# Side-chain swaps in an antibody Fv against ferrous iron transport protein A

Target, ferrous iron transport protein A from an Acidobacteriota bacterium: MTGEPGVSLTELRTGDKARLVSMNPEVELRLFGFGLFPGIEIELLQRFPSYIIRCERTEVALETSVASQVRVTVVR

Starting antibody Fv, with H: for the heavy chain and L: for the light chain: VH: EVQLQQSGAELVKPGSSVKISCKTSGDSFTLYLMNWVKQSHGKSLEWIGNILPLVDFIRYNQKFKGKATLTVDKSSSTAYIQLNSLTSEDSAVYYCARAPPYGGGYYSGYKVYWGQGTTLTVSS VL: DIVMTQSPASLSASVGDTVTITCRASEFISNYLTWYQQKQGGSPQLLVYAASNLADAVPSRFSGSGSGTQFSLKINRLQPEDFGTYYCQHTFGKSYAFGGGTKLEIK

Co-folded model of the target and the binder:
């Protein structure tokens, strides 16, 4: 789609806060179950060996193939 | 074809509770958000909340927390809204609406199905 | 919470006119904006999703535009069946919200 806003989640640095703007369909429903949906705010806690993000009081580990399908806008 | 059938009109006394149902025909009940919407006296629409049955995820408009409780019965493909401590301000038409949980821009054929509405009248 | 400000609240127009309805979000919502039409006595019906995509069977005289915080719905060559009330809704974040609605009446 033209006008894909934001950057891939994989482009964040540890400590960045960001807001989810879109996800590829393959992962979207699954991530919804973790409270990860468009408009939710996250914090990146770790990049290696997997991406760990905090959403509210929940930490979620994402492999790179999933994280790369998530687009975000940086907050702060 | 997906159809949403809501329970019938309710006339109730202040202080009571009511439970409105929304039965879905068709497949995939658990994969879609069931939204609830209030419309007072033919006025603007207010979003109450939604539930994603597959993962038991519920969102509420802050205004309706404590007033409304959303539940589902997956075996009967039925969603419910319970409204408590009713006052005349709760008199309205209540709609259920089924929508995709994901962004609409990636899917052709994005569809939202609405129930017929349930009129709730709270009077002393 | 993100507030949707919809204008105008009411609008009188003649068949054949072109009309534009606007919605402004108090915060960034990307393209997560939906337009609904509600005719008197009926349930709302989807017109536009993701700001600019027409729903199935919606006439091409309807068009949606915008992203971020500013959005509009345009109706060209207004037809008798287009009168009713129009609502925008954002679907971004923990809470959704409708605009206040625009009642479109025949002049």
């Amino acid at each position: 789609m033209t006008g894909e806003p934001g950057v891939s989640l994989t482009e964040l640095r540890t400590g960045d806060k960001a807001r989810l703007v879109s996800m590829n369909p393959e992962v979207e429903l699954r991530l919804f179950g973790f409270g990860l949906f468009p408009g939710i705010e996250i914090e990146l806690l770790q990049r290696f060996p997997s991406y760990i993000i905090r959403c509210e009081r929940t930490e979620v580990a994402l492999e790179t193939s999933v994280a790369s399908q998530v687009r975000v806008t940086v907050v702060r | 074809e997906v159809q949403l059938q809501q329970s019938g009109a309710e006339l109730v006394k202040p202080g009571s509770s009511v439970k409105i149902s929304c039965k879905t025909s068709g497949d995939s009940f658990t994969l879609y958000l069931m939204n609830w919407v209030k419309q007072s006296h033919g006025k603007s629409l207010e979003w109450i909340g939604n539930i994603l049955p597959l993962v038991d995820f519920i969102r509420y408009n802050q205004k309706f927390k404590g007033k409304a409780t959303l539940t589902v019965d997956k075996s009967s493909s039925t969603a419910y809204i319970q409204l408590n401590s009713l006052t005349s301000e709760d008199s309205a038409v209540y709609y259920c609406a089924r929508a995709p949980p994901y962004g609409g821009g990636y899917y052709s054929g994005y569809k939202v199905y609405w129930g017929q509405g349930t009129t709730l009248t709270v009077s002393s | 919470d993100i507030v949707m400000t919809q204008s105008p609240a009411s609008l009188s127009a003649s068949v054949g006119d072109t009309v534009t309805i606007t919605c402004r979000a108090s915060e960034f919502i990307s393209n997560y904006l939906t337009w609904y039409q509600q005719k008197q006595g009926g349930s709302p019906q989807l017109l536009v999703y993701a700001a600019s995509n027409l729903a199935d069977a919606v006439p091409s005289r309807f068009s949606g535009s915008g992203s971020g915080t500013q959005f509009s719905l345009k109706i060209n060559r207004l037809q008798p069946e287009d009168f009713g009330t129009y609502y925008c809704q954002h679907t971004f974040g923990k809470s959704y919200a409708f605009g206040g609605g625009t009642k479109l009446e025949i002049k």

Every structure and every effect on binding described here is computed by a structural model, not measured; the effects are likely, but none has been verified. Residues are numbered sequentially along each chain.

## 1. Glutamate in place of H:Arg59, methionine in place of L:Phe92

Glutamate in place of H:Arg59 together with methionine in place of L:Phe92, compared with the parent (here the starting design), is predicted to reduce affinity for the target, and by a wide margin. The parent is kept. In it, H:Arg59 in CDR-H2 lies against target Phe32 and Phe37, while L:Phe92 in CDR-L3 touches target Arg19, Val21, Pro38 and Gly39. The double variant has no reliably modelled pose, so its new contacts cannot be read. One swap reverses a charge and the other removes an aromatic ring; either could be responsible, and the trial does not separate them.

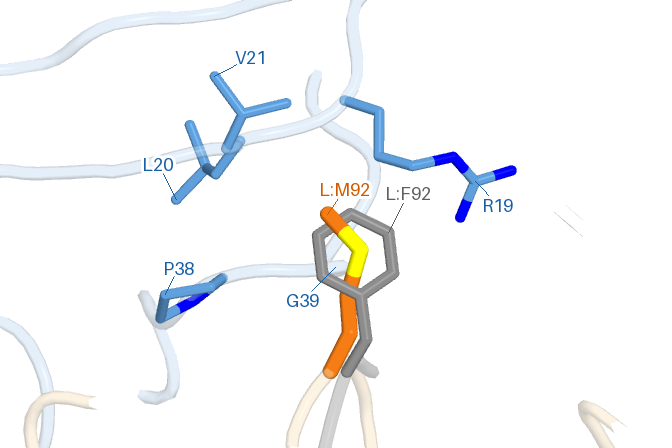
Methionine in place of L:Phe92, near target Arg19, Leu20, Val21, Pro38 and Gly39, with the old side chain in gray, the new one in orange and the target's residues in blue. These views use one predicted model apiece and draw its polar contacts as dashes; the text follows the consensus of the predictions, so the two can differ.

## 2. Phenylalanine in place of H:Leu52

Summary for phenylalanine in place of H:Leu52: a neutral change, by prediction. The parent stays as it was. H:Leu52, in CDR-H2, packs against target Leu29 and Phe32, and phenylalanine meets the same two residues. Some contacts elsewhere disappear: H:Leu54 with target Leu29, H:Arg59 with target Phe32, and L:Phe92 with target Val21. Both side chains are large and apolar, which probably explains why this greasy patch accepts either.

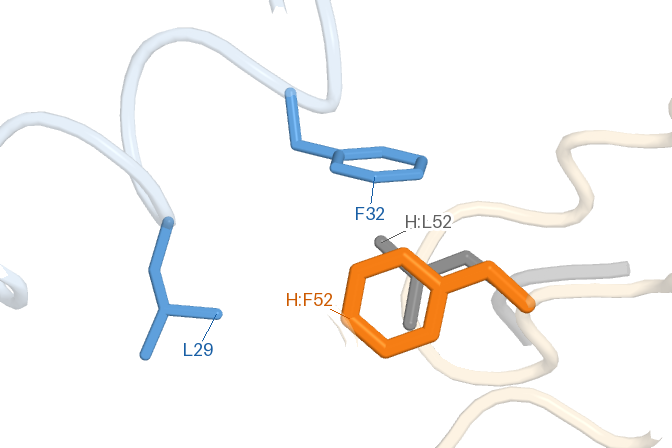
Phenylalanine in place of H:Leu52, beside target Leu29 and Phe32.

## 3. Phenylalanine in place of H:Tyr106

Change: phenylalanine in place of H:Tyr106. Predicted effect on the binder's hold on the target: neither tighter nor looser. The swap is not carried forward. H:Tyr106 sits in CDR-H3 and makes only slight contact with target Glu4 and Ser22. Phenylalanine, which lacks the hydroxyl, settles more fully against Glu4, Ser22 and also Pro5. The added contact brings no predicted gain, perhaps because much of it is with polar residues that offer little to an apolar ring.

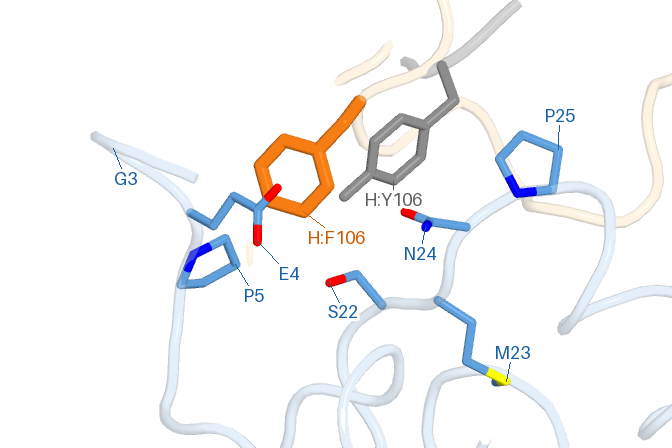
Phenylalanine in place of H:Tyr106, with target Gly3, Glu4, Pro5, Ser22, Met23, Asn24 and Pro25.

## 4. Alanine in place of H:Leu54, tyrosine in place of H:Phe57

The variant with alanine in place of H:Leu54 and tyrosine in place of H:Phe57 has a predicted grip on the target that is tighter than before. Both swaps are carried forward in the new parent. The two positions lie in CDR-H2. Alanine still touches target Leu29, as leucine did, and tyrosine still packs against target Phe32, Gly35 and Phe37, as phenylalanine did. Away from the swaps, H:Tyr106 gains a contact with target Met1. With the local contacts so well preserved, they do not explain the gain, and neither swap can be given the credit alone.

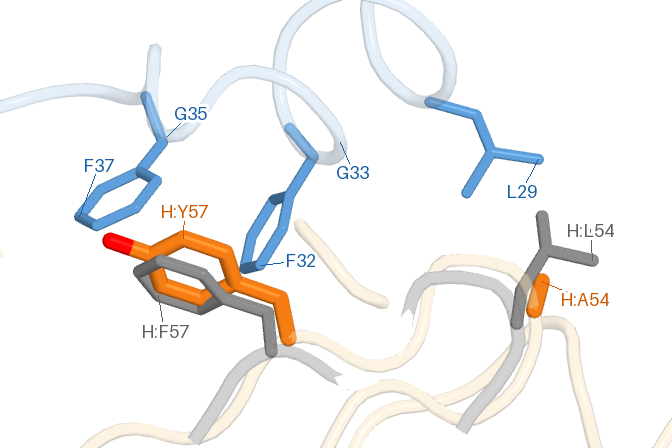
Alanine in place of H:Leu54 and tyrosine in place of H:Phe57, with target Leu29, Phe32, Gly33, Gly35 and Phe37.

## 5. Glutamate in place of L:Ser30

Here is the call for glutamate in place of L:Ser30: predicted binding is flat. The parent stays as it was. L:Ser30, in CDR-L1, sits at the margin, just grazing target Pro5. The longer glutamate reaches target Val21, but L:Tyr32 and L:Phe92 both lose their own contacts with Val21, and H:Tyr106 lets go of target Met1. A charged side chain probably gains little from an apolar valine, which would fit the lack of benefit.

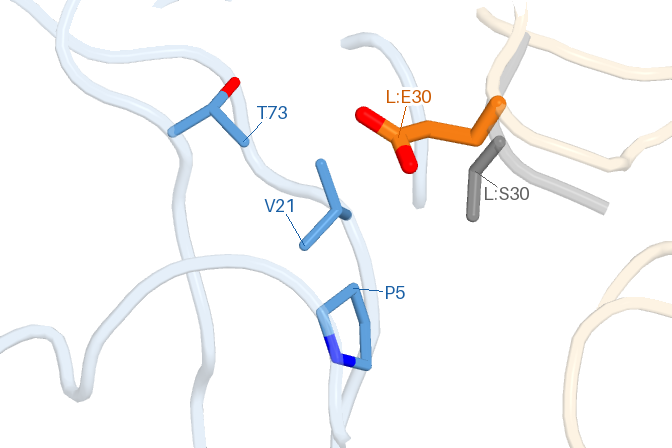
Glutamate in place of L:Ser30, near target Pro5, Val21 and Thr73.

## 6. Threonine in place of L:Gly93

Threonine in place of L:Gly93, compared with the parent, is predicted to reduce affinity for the target. The swap is dropped. L:Gly93 lies in CDR-L3, where its backbone hydrogen-bonds with the backbone of target Pro38. Threonine keeps that bond and adds packing against target Gly39, while H:Tyr106 loses target Met1 at a distance. The variant looks no poorer locally, yet the prediction is worse; a likely reason is that glycine's lack of a side chain suits this close approach, and extra bulk does not.

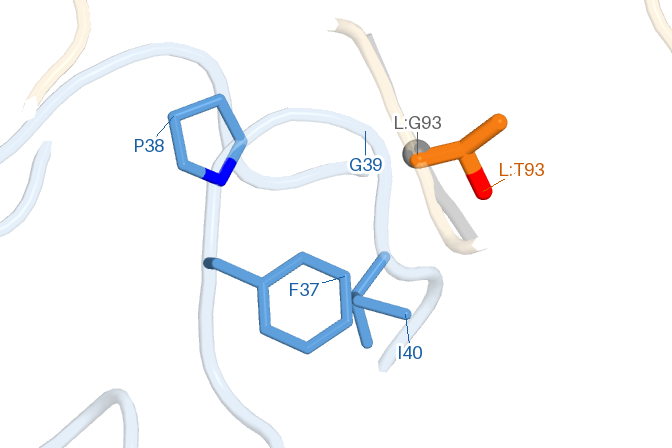
Threonine in place of L:Gly93, with target Phe37, Pro38, Gly39 and Ile40.

## 7. Valine in place of H:Arg59, tryptophan in place of L:Gly93

Summary for valine in place of H:Arg59 with tryptophan in place of L:Gly93: a large setback, by prediction. The parent is retained. Before the swaps, H:Arg59 packs on target Phe32 and Phe37, and L:Gly93 shares its backbone hydrogen bond with target Pro38. The model gives no dependable pose for the variant, so the fate of these contacts is unknown. Valine is shorter than arginine and uncharged, and tryptophan puts the largest natural side chain where there was none. Either change could plausibly do harm, and the pair leaves their shares unresolved.

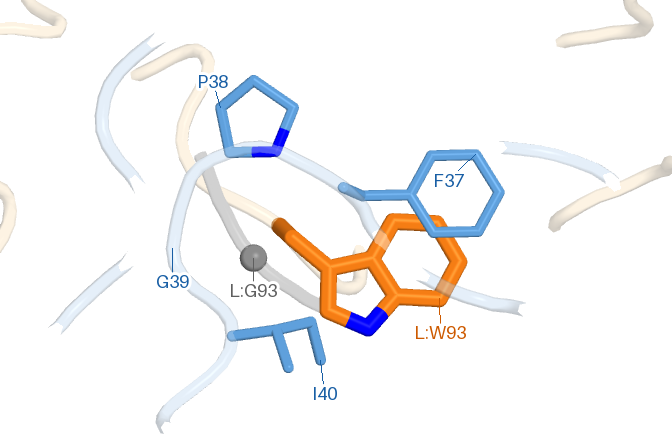
Tryptophan in place of L:Gly93, with target Phe37, Pro38, Gly39 and Ile40.

## 8. Tyrosine in place of L:Phe92

Change: tyrosine in place of L:Phe92. Predicted effect on the binder's hold on the target: much looser. The parent keeps its phenylalanine. In CDR-L3, L:Phe92 touches target Arg19, Val21, Pro38 and Gly39; tyrosine holds on to all of these but Val21. The two side chains differ only by a hydroxyl, so the likely inference is that this site disfavors the added polar group. The single lost contact seems too small to account for so large a drop, since the same contact also vanishes in trials 2 and 5 without a predicted penalty.

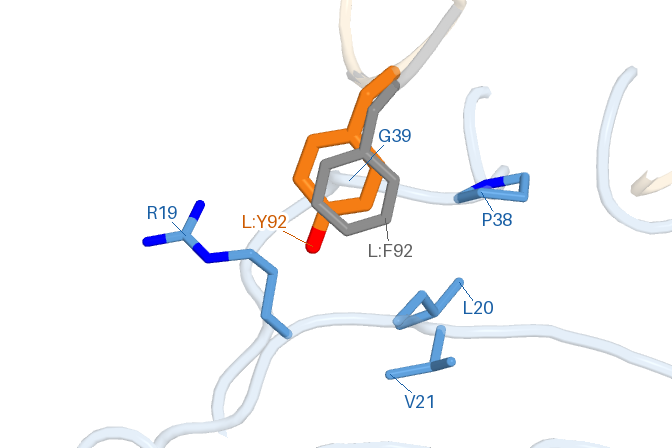
Tyrosine in place of L:Phe92, near target Arg19, Leu20, Val21, Pro38 and Gly39.

## 9. Arginine in place of H:Leu33, phenylalanine in place of H:Tyr106

The variant with arginine in place of H:Leu33 and phenylalanine in place of H:Tyr106 has a predicted grip on the target that is far looser than before. Neither swap is kept. H:Leu33, in CDR-H1, packs on target Phe32, and arginine still does. In CDR-H3, H:Tyr106 gives up target Met1 and Pro25, and its replacement meets Glu4, Pro5, Val21 and Ser22 instead. L:Phe92 also loses Val21. The CDR-H3 swap was neutral alone in an earlier parent, so suspicion falls on arginine, whose charge may sit poorly in an apolar spot, though this pair does not prove it.

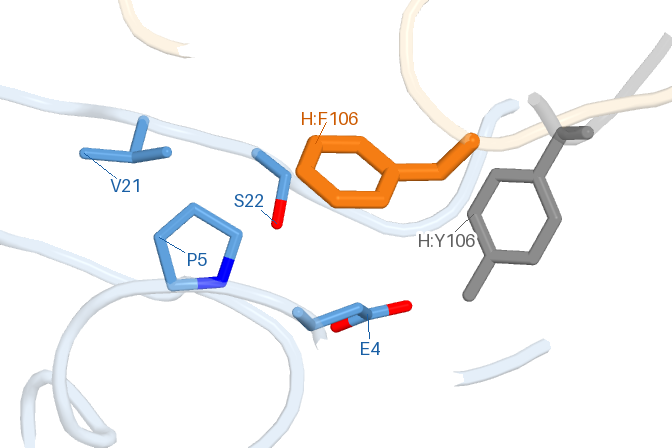
Phenylalanine in place of H:Tyr106, with the old binder laid onto the new pose, near target Glu4, Pro5, Val21 and Ser22.

## 10. Glutamine in place of H:Gly103, tryptophan in place of L:Gly93

Here is the call for glutamine in place of H:Gly103 with tryptophan in place of L:Gly93: predicted binding is sharply down. The parent stays as it was. H:Gly103, in CDR-H3, has no steady target contact in this parent, and glutamine finds none. In CDR-L3, tryptophan packs on target Gly39, Ile40 and Glu41, but the backbone hydrogen bond with Pro38 is gone. The whole pose shifts: H:Tyr102 picks up target Met23, Phe32 and the backbone of Leu36, while H:Leu52 loses Leu29, and H:Val55 and H:Tyr57 lose Phe32. Tryptophan's bulk may force this rearrangement, but glutamine could contribute.

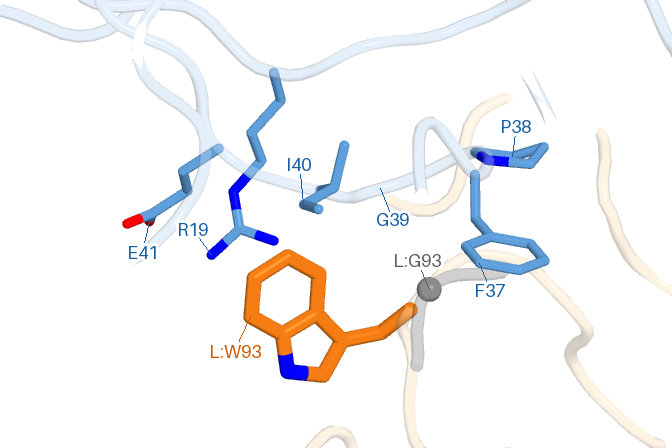
Tryptophan in place of L:Gly93, with target Arg19, Phe37, Pro38, Gly39, Ile40 and Glu41.

## 11. Phenylalanine in place of H:Leu33

Phenylalanine in place of H:Leu33, compared with the parent, is predicted to enhance affinity for the target. The swap is carried forward. Leucine at this CDR-H1 position touches only target Phe32; phenylalanine reaches both Phe32 and Phe37. The pose shifts as well. H:Gly103 now shares a backbone hydrogen bond with target Met23, and L:Glu27 forms a salt bridge with target Arg19, while H:Val55 and H:Tyr57 lose Phe32 and H:Tyr106 loses Met1. A larger aromatic side chain among the target's phenylalanines is a plausible source of the gain.

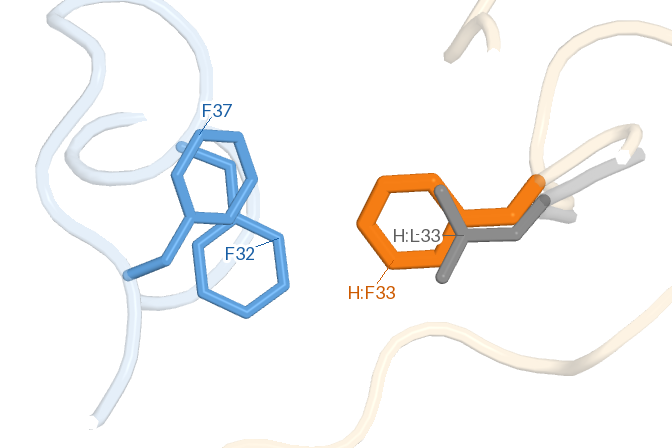
Phenylalanine in place of H:Leu33, beside target Phe32 and Phe37.

## 12. Leucine in place of H:Gly103, tyrosine in place of L:Phe92

Summary for leucine in place of H:Gly103 with tyrosine in place of L:Phe92: a large setback, by prediction. The parent is unchanged. H:Gly103 now has backbone hydrogen bonds to target Met23 and Glu28, and leucine loses both. Tyrosine keeps the contacts with target Arg19, Pro38 and Gly39, and its side chain adds a hydrogen bond to the backbone of Leu20. That new bond does not rescue the variant. Tyrosine also did badly alone in trial 8, so the share owed to leucine remains open.

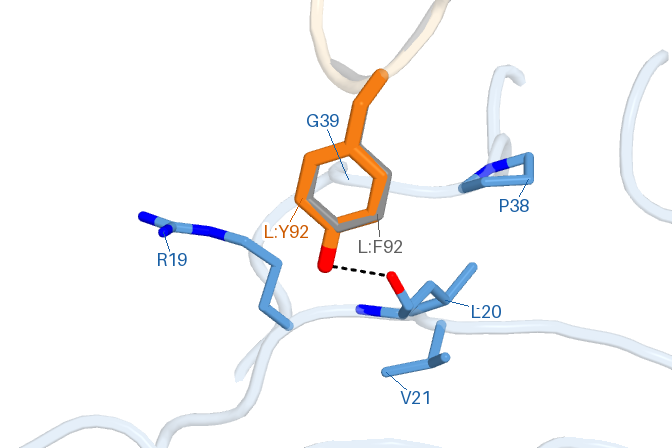
Tyrosine in place of L:Phe92, near target Arg19, Leu20, Val21, Pro38 and Gly39.

## 13. Phenylalanine in place of H:Tyr102, histidine in place of L:Tyr32

Change: phenylalanine in place of H:Tyr102 and histidine in place of L:Tyr32. Predicted effect on the binder's hold on the target: looser. Neither swap is kept. H:Tyr102, in CDR-H3, is only loosely placed near target Glu28, Phe32 and Pro38; phenylalanine's backbone gains a hydrogen bond to Glu28. In CDR-L1, histidine keeps the side-chain hydrogen bond to the backbone of target Val21 and the packing on Pro38, but loses the packing on Val21. H:Phe33 and H:Arg59 also lose Phe37. Histidine's smaller, more polar ring may be the weaker partner for valine, although the pair leaves the cause uncertain.

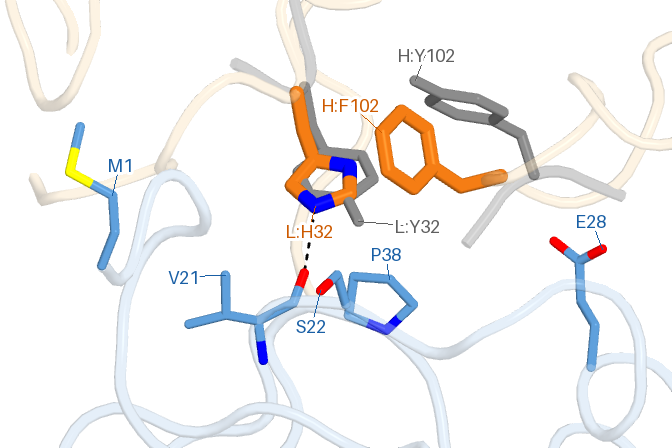
Phenylalanine in place of H:Tyr102 and histidine in place of L:Tyr32, with target Met1, Val21, Ser22, Glu28 and Pro38.

## 14. Leucine in place of H:Arg59

The variant with leucine in place of H:Arg59 has a predicted grip on the target that is looser than before. Arginine stays in the parent. This CDR-H2 arginine packs on target Phe37, whereas leucine has no steady target contact. H:Tyr57 regains Phe32, but H:Phe33 loses Phe37, and both the H:Gly103 bond with Met23 and the salt bridge from L:Glu27 to Arg19 disappear. Leucine is shorter and uncharged, so arginine's reach, its positive charge or both probably matter here.

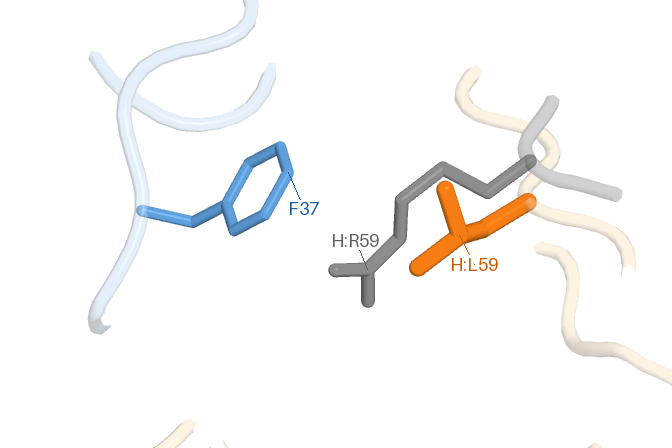
Leucine in place of H:Arg59, beside target Phe37.

## 15. Arginine in place of L:Tyr32

Here is the call for arginine in place of L:Tyr32: predicted binding is down, and by a wide margin. The parent keeps its tyrosine. Arginine's side chain still hydrogen-bonds to the backbone of target Val21 and still packs on Pro38, but the packing on Val21 is lost. H:Tyr102 gains Pro38, while H:Gly103 loses its bond with Met23. The hydrogen bond alone is evidently not enough in the model; a likely reason is that an aromatic ring suits the apolar valine better than a charged chain does.

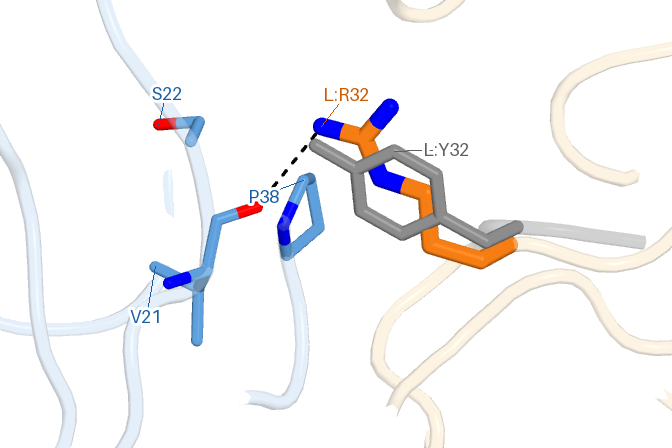
Arginine in place of L:Tyr32, with target Val21, Ser22 and Pro38.

## The final design

The best design overall is the parent left standing after trial 15. It differs from the start by phenylalanine at H:33, alanine at H:54 and tyrosine at H:57, and its predicted binding is far better than the start's.

Final antibody Fv: VH: EVQLQQSGAELVKPGSSVKISCKTSGDSFTLYFMNWVKQSHGKSLEWIGNILPAVDYIRYNQKFKGKATLTVDKSSSTAYIQLNSLTSEDSAVYYCARAPPYGGGYYSGYKVYWGQGTTLTVSS VL: DIVMTQSPASLSASVGDTVTITCRASEFISNYLTWYQQKQGGSPQLLVYAASNLADAVPSRFSGSGSGTQFSLKINRLQPEDFGTYYCQHTFGKSYAFGGGTKLEIK

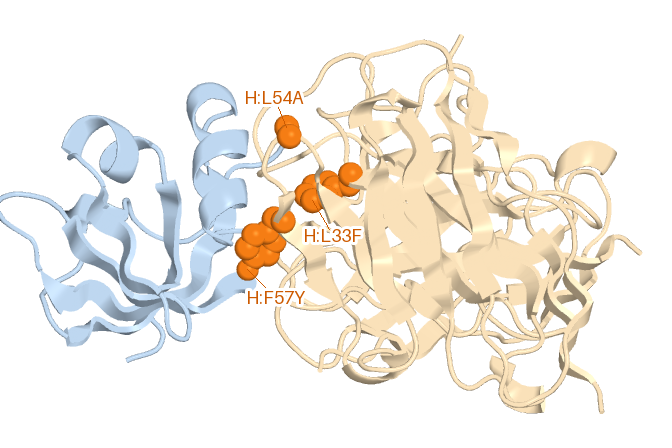
The whole final complex, with the target in pale blue, the binder in pale orange and the side chains that differ from the start as orange spheres.

## What this target wants from a binder

The predictions favor an apolar, aromatic-rich heavy-chain surface against target Leu29, Phe32 and Phe37. Position H:33 favors phenylalanine over leucine; arginine there is suspect, though tested only in a pair. H:52 accepts leucine or phenylalanine. Alanine at H:54 and tyrosine at H:57 are favored together, with their separate shares unknown. H:59 favors arginine: leucine alone is worse, and glutamate and valine both appear in failing pairs.

On the light chain, L:92 favors phenylalanine, and even tyrosine is costly. L:32 favors tyrosine, which joins a hydrogen bond to packing on Val21. L:93 favors glycine beside target Pro38; threonine alone is worse, and tryptophan appears only in pairs that do much worse. Glycine also looks the safer choice at H:103, though its replacements were never tested alone. The salt bridges from L:Lys94 to target Glu56 and from L:Glu27 to target Arg19 seem worth keeping, but neither binder residue was varied. At the margins, H:106 and L:30 tolerate change without predicted gain.

The main things to avoid are bulk at L:93, polar additions at L:92 and the loss of arginine at H:59. New contacts alone are a poor guide, since several variants gain them and are still predicted to bind worse.